# A nanobody against yeast ribosomal protein uS10

A lysine stands out at this site, projecting from a helix beside a strand of alternating valines and acidic residues. It belongs to the target, uS10, a protein of the small ribosomal subunit of Saccharomyces cerevisiae. Every structure and binding outcome here is computed, and none is measured.

Target sequence: SDFQKEKVEEQEQQQQQIIKIRITLTSTKVKQLENVSSNIVKNAEQHNLVKKGPVRLPTKVLKISTRKTPNGEGSKTWETYEMRIHKRYIDLEAPVQIVKRITQITIEPGVDVEVVVASN

Starting nanobody (VHH): EVQLVESGGGVVQPGGSLRLSCAASGFLMFIRPMYWYRQAAGIERELIASIDTDDSINYVDSVKGRFTISRDNSENTMYLQMNSLRAEDTGLYYCAAPTLSRRGGPDPAAMKYWGQGTLVTVSS

Structure prediction before any mutation:
Amino acid sequence: SDFQKEKVEEQEQQQQQIIKIRITLTSTKVKQLENVSSNIVKNAEQHNLVKKGPVRLPTKVLKISTRKTPNGEGSKTWETYEMRIHKRYIDLEAPVQIVKRITQITIEPGVDVEVVVASN
Amino acid sequence: EVQLVESGGGVVQPGGSLRLSCAASGFLMFIRPMYWYRQAAGIERELIASIDTDDSINYVDSVKGRFTISRDNSENTMYLQMNSLRAEDTGLYYCAAPTLSRRGGPDPAAMKYWGQGTLVTVSS
């Protein structure tokens, strides 16, 4: 009964118009980012969705420099700490219900996921 | 470009009613929890109502029975019906949303998108 109820709701939702979305993935952990990206692509292919990407966006590098010694003994030296923020997007065309389902199953710890409505 | 725009604020007498709107553009409101906050002068923003993706609704105790949150997914707009308004309801009202991946509660620090706010003044 739960299966039949869910199936009827999915059929009703699938008659709604198709929307264009951009799913943006951001993470400092490149392997987790690739895993989420791959899962989204696989899900899109299983639903026969029109897709573009994944497209890699420029990596943001955050740097913080500090003095190695408090009083500057010896040579004046600095330590630099780097953090790299990786970003990708995937464009999809999907019915509204499919968008909701894809967004529910692709969220993983360590990867920031955002979905926006794409123009055109 | 993602935008949240509040409207419907104004001056109203105690016991009166106002209906606030929060129109979203550039993102889908129904795939994430949405929140209403208010801020009185000299006070931190406080949560007043939330609506989750399954249409589960929560209110802070001070507004239960007086305020009603709702969402129109076809118009990508959230509403807050405020009845039996009191002087302490005066303040700047904001709608807010987290990113899709945020799983925390309704901490204002967890919200990525905020509107500019709409002013509600309840005066005798």

Numbering is sequential along each chain, with no antibody scheme. Each round makes its swaps on the parent, the best design so far.

In the starting model, the binder's CDR1 rests L28, F30 and I31 on a patch formed by target I19, V96, K100, V115 and V117. Binder G26 and L100 form backbone hydrogen bonds with the target strand, at V117 and V113 respectively. Binder R32 makes a salt bridge with target E114, while T99 and S101 of CDR3 hydrogen-bond to target D112.

## CDR3 and CDR1 between helix and strand

Round 1 is L100→W + R103→F, and the predicted call is no difference. At binder position 100, tryptophan keeps leucine's contacts with target T103, V113 and V115, reaches I107 and hydrogen-bonds to the T103 backbone. However, it gives up the backbone bond to target V113, and binder S101 loses its hydrogen bonds, so gains and losses may cancel. Binder F103 finds no lasting partner. The starting design remains the parent.

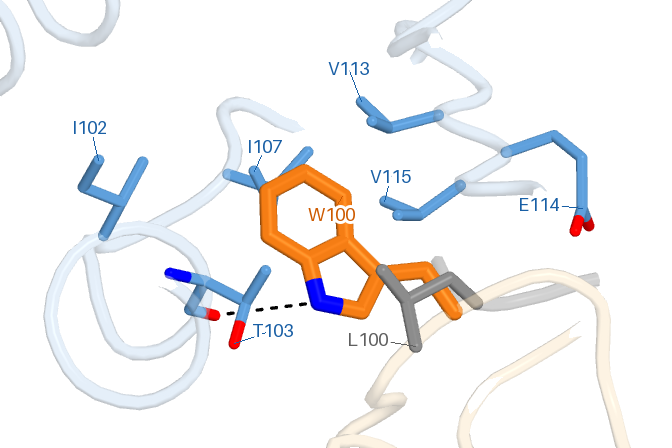
L100→W near target T103, I107, V113 and V115, with the old side chain gray, the new one orange and target residues blue. Here and below, any dashes link polar atoms that lie close in one sampled model; the discussion ignores those that don't recur across predictions.

In round 2, the I31→W + R103→Y variant looks like a worse binder than the parent in the prediction. Binder I31 lies against target K100 and V115, whereas binder R103 only grazes target I107. The variant cannot be placed reliably, so its contacts are unknown. Tryptophan may be too bulky for the space between helix and strand, though that swap is not tested alone. Neither is kept.

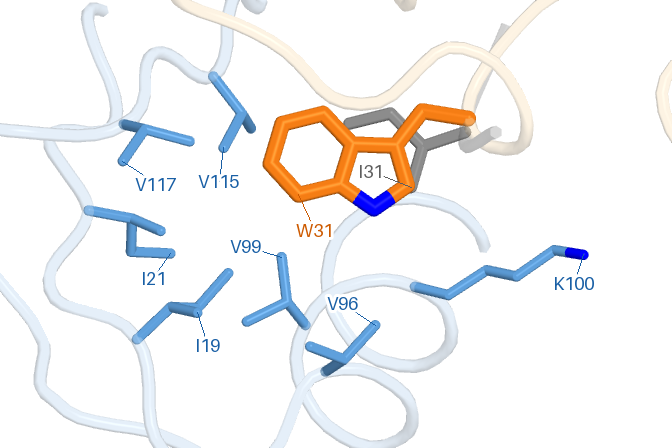
I31→W among target I19, I21, V99, K100 and V115.

Round 3 brings G26→I + F27→M + I31→V + S101→K, and once these are in the sequence, affinity is expected to be lower. In the parent, binder G26 and S101 hydrogen-bond to opposite ends of the target strand, F27 brushes it, and I31 sits between it and the helix. No dependable bound arrangement emerges for the variant, so the cause cannot be traced to one swap. All four are dropped.

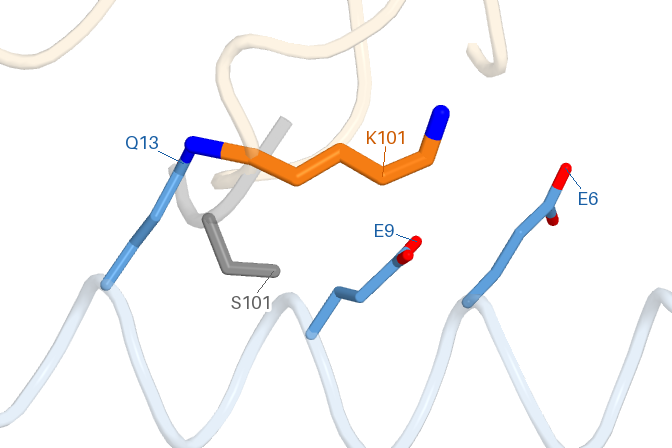
S101→K with target E6, E9 and Q13, the old binder overlaid on the new pose.

Round 4 tries L100→Y + R103→L, and honestly, the modelled mutant looks like a wash. Like tryptophan, tyrosine reaches target I107 and the T103 backbone, but it also preserves the backbone bond to V113 and adds one to E114. Binder S101 loses part of its hold on target D112 and V113, and binder L103 makes no stable contact. An aromatic ring seems tolerated at binder position 100, yet its extra contacts bring no predicted benefit. The parent stays.

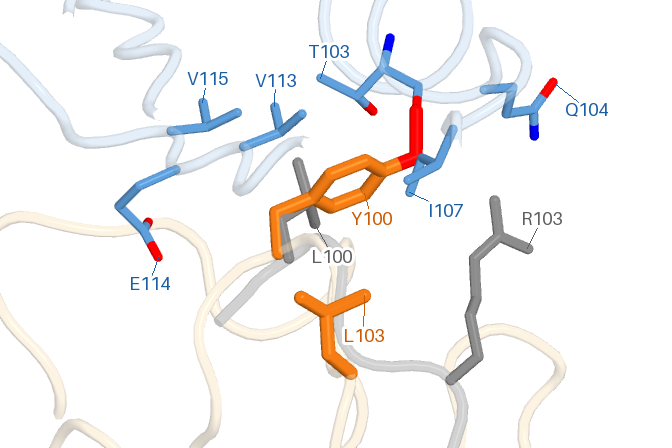
L100→Y + R103→L beside target T103, I107, V113 and E114.

## CDR1 and CDR2 around the target lysine

For round 5, I31→L + D55→G, the predicted call is worse. The parent's I31 touches target K100 and V115, while its D55 has no regular partner on the target. The variant's placement is too uncertain for contacts to explain the result. Leucine changes the branching of a contact residue and glycine could loosen CDR2, but this round cannot separate the two. The pair is discarded.

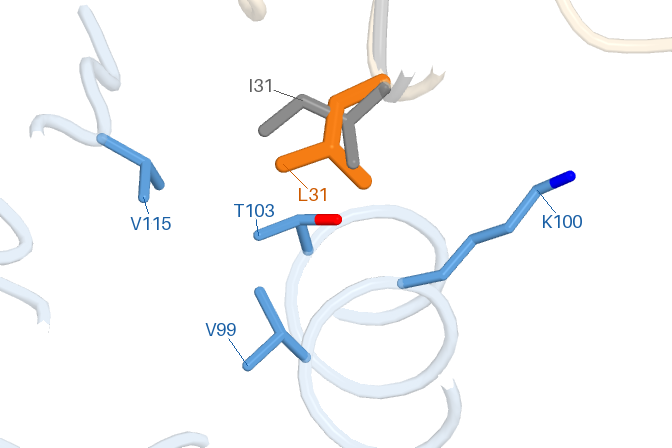
I31→L beside target V99, K100, T103 and V115.

The F30→I + R32→Y variant of round 6 is predicted to bind neither better nor worse than the parent. Binder I30 still meets target K100 but loses phenylalanine's packing against V96. Binder Y32 keeps the hydrogen bond to the target V115 backbone, although it cannot replace arginine's salt bridge with E114. Binder K112 pairs with that glutamate instead, which may compensate. Binder S101 also loses its hydrogen bonds. The swaps are not carried forward.

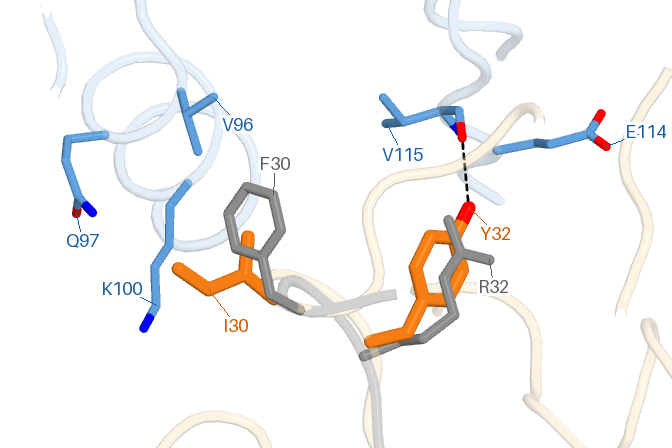
F30→I + R32→Y with target V96, K100, E114 and V115.

## CDR3 at the acidic end of the strand

Round 7 introduces L100→V + K112→R, and with both in place, predicted affinity is much higher. Binder V100 keeps the contacts with target T103 and V115 and the backbone bond to V113, though it no longer packs against V113. Binder R112 forms a salt bridge with target D112, where the lysine had no lasting contact, and binder T99 settles against target E114.

Valine's branched side chain favors an extended backbone, and arginine's long reach and broad charged tip suit a carboxylate. Either or both could account for the gain. This design becomes the parent.

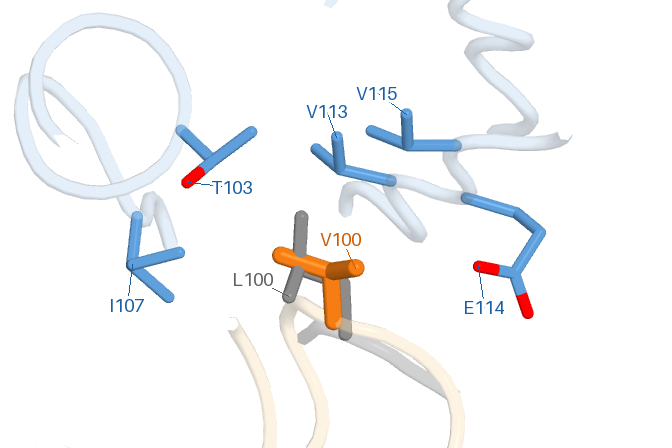
L100→V beside target T103, V113, E114 and V115.

## CDR1 on the hydrophobic patch, CDR2 on the helix

Round 8 combines L28→Y + F30→I + T53→Q + R102→N, and the modelled mutant looks like an improvement. Binder Y28 covers target I19 and V117, as leucine does, and extends to I21. Binder Q53 retains the backbone hydrogen bond to target K100 and now lies against that residue too. Binder I30 only skims the helix, and position 102 has no settled contact before or after. Fuller coverage of the patch and of the lysine's long chain plausibly helps. All four swaps enter the parent.

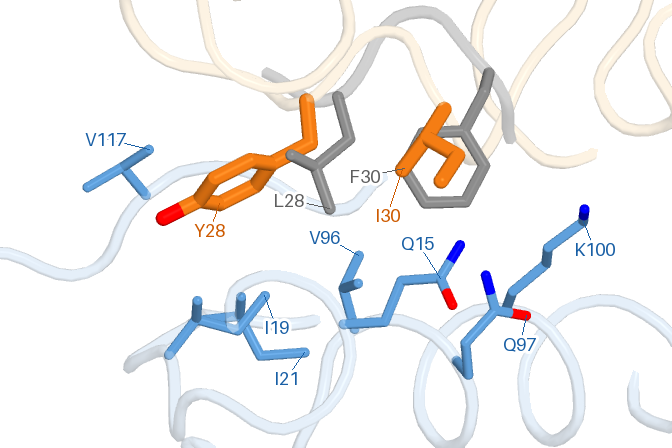
L28→Y + F30→I with target I19, I21, V96, K100 and V117.

Round 9 is G26→V + D54→W, and the computed call is worse. Binder V26 keeps the backbone bond to target V117 and adds contact with V116. Binder W54 rests on target Q104, whereas the aspartate lightly touches K100. Binder Q53 loses its packing against that lysine, although binder I30 gains some. These contacts do not clearly explain the decline; the loops may prefer a flexible glycine, or an acid near the lysine. The parent is unchanged.

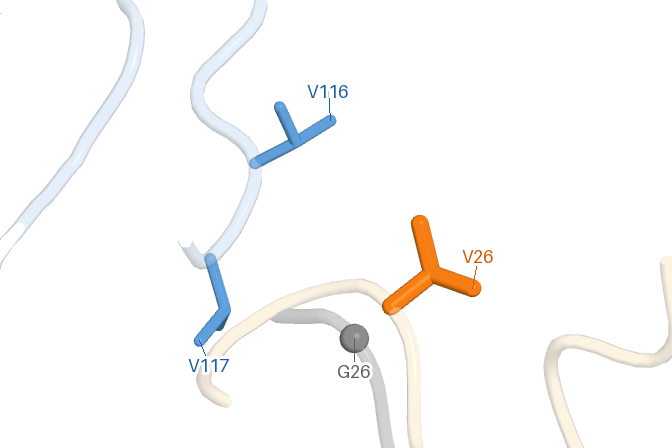
G26→V beside target V116 and V117.

## The CDR3 backbone along the strand

In round 10, the Q53→Y + T99→H + V100→H + S101→Y variant is predicted to be a far worse binder than the parent. The parent's T99, V100 and S101 fit closely along target D112 to V115, with hydrogen bonds to D112 and V113, while its Q53 holds target K100. The model finds no trustworthy placement for the variant. Three consecutive rings may keep CDR3 from approaching the strand, though the CDR2 swap could also contribute. None is retained.

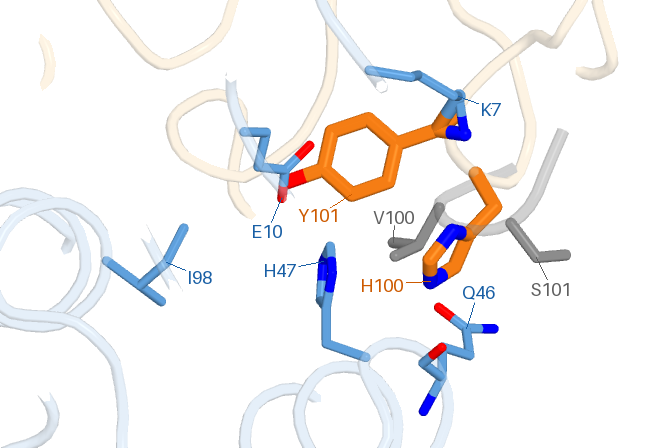
S101→Y + V100→H with target K7, E10, Q46, H47 and I98, the old binder overlaid on the new pose.

Round 11 tests Y28→L + V100→I, and once the sequence carries both, affinity is expected to fall. Returning to leucine at binder position 28 gives up target I21. Binder I100 still touches target T103, but trades packing on V115 for V113 and loses the backbone bond there. Binder Q53 also stops packing against target K100. Either the reduced coverage or the altered strand pairing could be responsible. The parent keeps Y28 and V100.

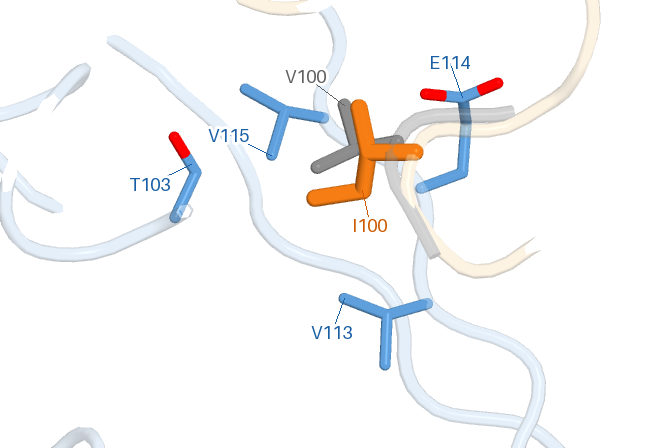
V100→I beside target T103, V113, E114 and V115.

## CDR1 against the helix face

Round 12 makes M29→I + I31→L, and honestly, the prediction looks like a step forward. Binder position 29 has no persistent target contact with either side chain. Binder L31 keeps isoleucine's contacts with target K100 and V115 and adds V99, perhaps because leucine branches farther from the backbone. The same swap is part of the weaker prediction in round 5, which suggests that its companion swap or the surrounding sequence matters. Both swaps join the parent.

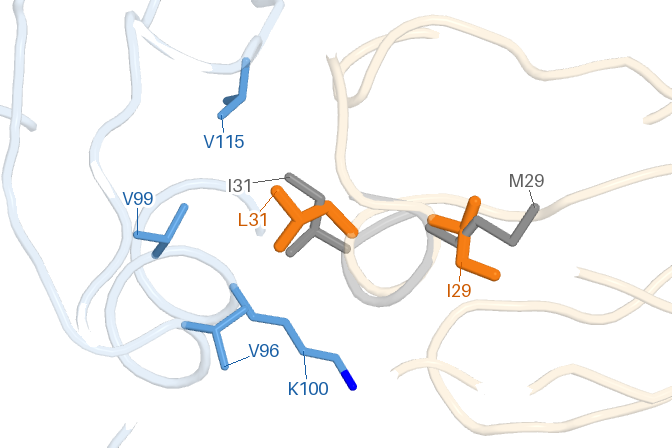
M29→I + I31→L with target V96, V99, K100 and V115.

For round 13, Y28→L + I30→E + L31→I + Q53→S, the predicted call is worse. Binder L28 loses target I21, and binder I31 loses target V99. Binder S53 keeps its backbone bond to target K100 without glutamine's packing, and the parent's salt bridge from D54 to that lysine disappears. Binder R71 also ends up near the lysine, placing like charges together. Binder L28 and E30 both pack against target V96, apparently too little to compensate. The swaps are dropped.

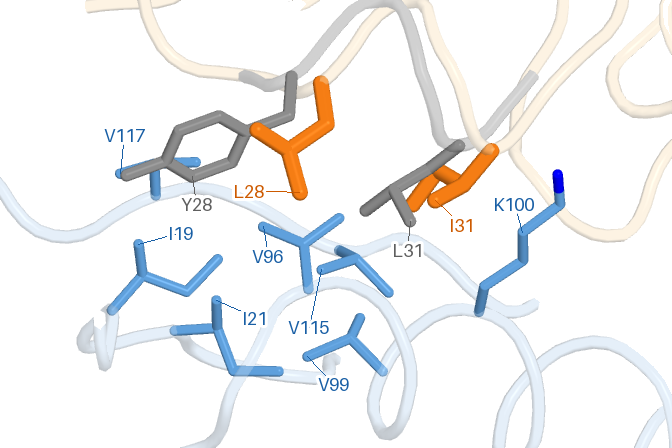
Y28→L + L31→I among target I19, I21, V96, V99 and K100.

## CDR3 beside the target aspartate

The P98→V + S101→M variant of round 14 looks, as modelled, like a far worse binder than the parent. Binder M101 still touches target I107 and V113, but lacks the hydroxyl with which serine bonds to D112 and the V113 backbone. Its own backbone pairing with V113 goes too, as do the links from binder T99 to target D112 and from binder D54 to target K100. Binder P98 hardly meets the target, but replacing its rigid ring may reshape the loop. Neither swap is kept.

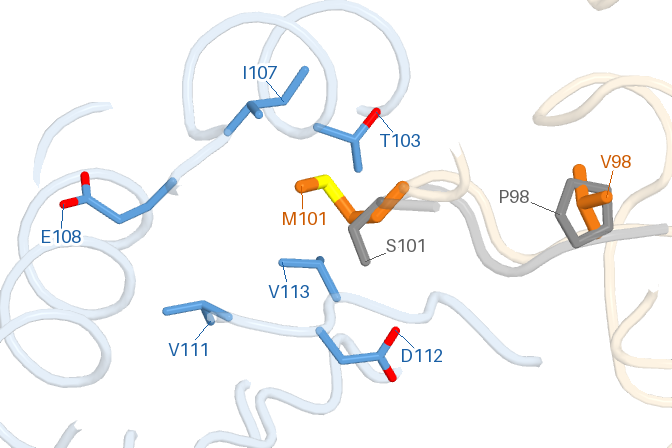
P98→V + S101→M near target I107, V111, D112 and V113.

## The whole interface

The best design is the parent from round 12, carrying L28→Y + M29→I + F30→I + I31→L + T53→Q + L100→V + R102→N + K112→R. It is predicted to bind far better than the start, with moderate confidence in the modelled interface.

Final sequence: EVQLVESGGGVVQPGGSLRLSCAASGFYIILRPMYWYRQAAGIERELIASIDQDDSINYVDSVKGRFTISRDNSENTMYLQMNSLRAEDTGLYYCAAPTVSNRGGPDPAAMRYWGQGTLVTVSS

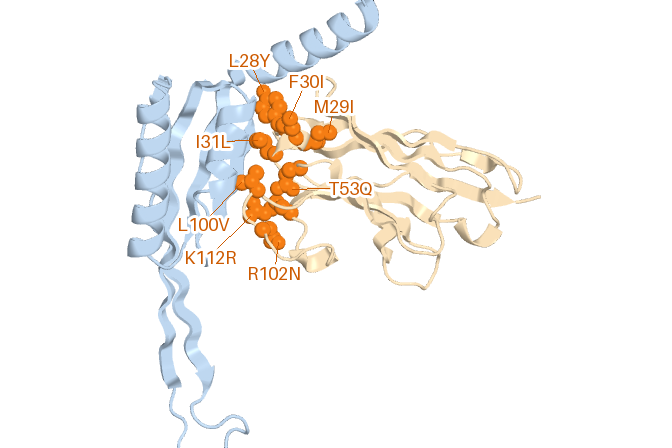
The final complex, with the target pale blue, the binder pale orange and side chains that differ from the start as orange spheres.

The predictions favor a binder that pairs with the target strand through the backbones of G26 and S101, and meets its acids with arginines: binder R32 for target E114 and binder R112 for target D112. Binder T99, S101 and Y113 add hydrogen bonds to those acids. For the hydrophobic surface, the favored binder residues are a broad Y28 reaching target I21, an aliphatic L31 reaching target V99, and a compact V100 against target T103 and V115. Around target K100, binder Q53 supplies packing and a backbone hydrogen bond, and binder D54 the opposite charge.

The predictions disfavor designs that crowd binder positions 99 to 101 with rings, replace the small S101 with a long side chain, put tryptophan at 31, or give up G26 or P98. Because every round changes several residues, each of these preferences is an inference from combinations.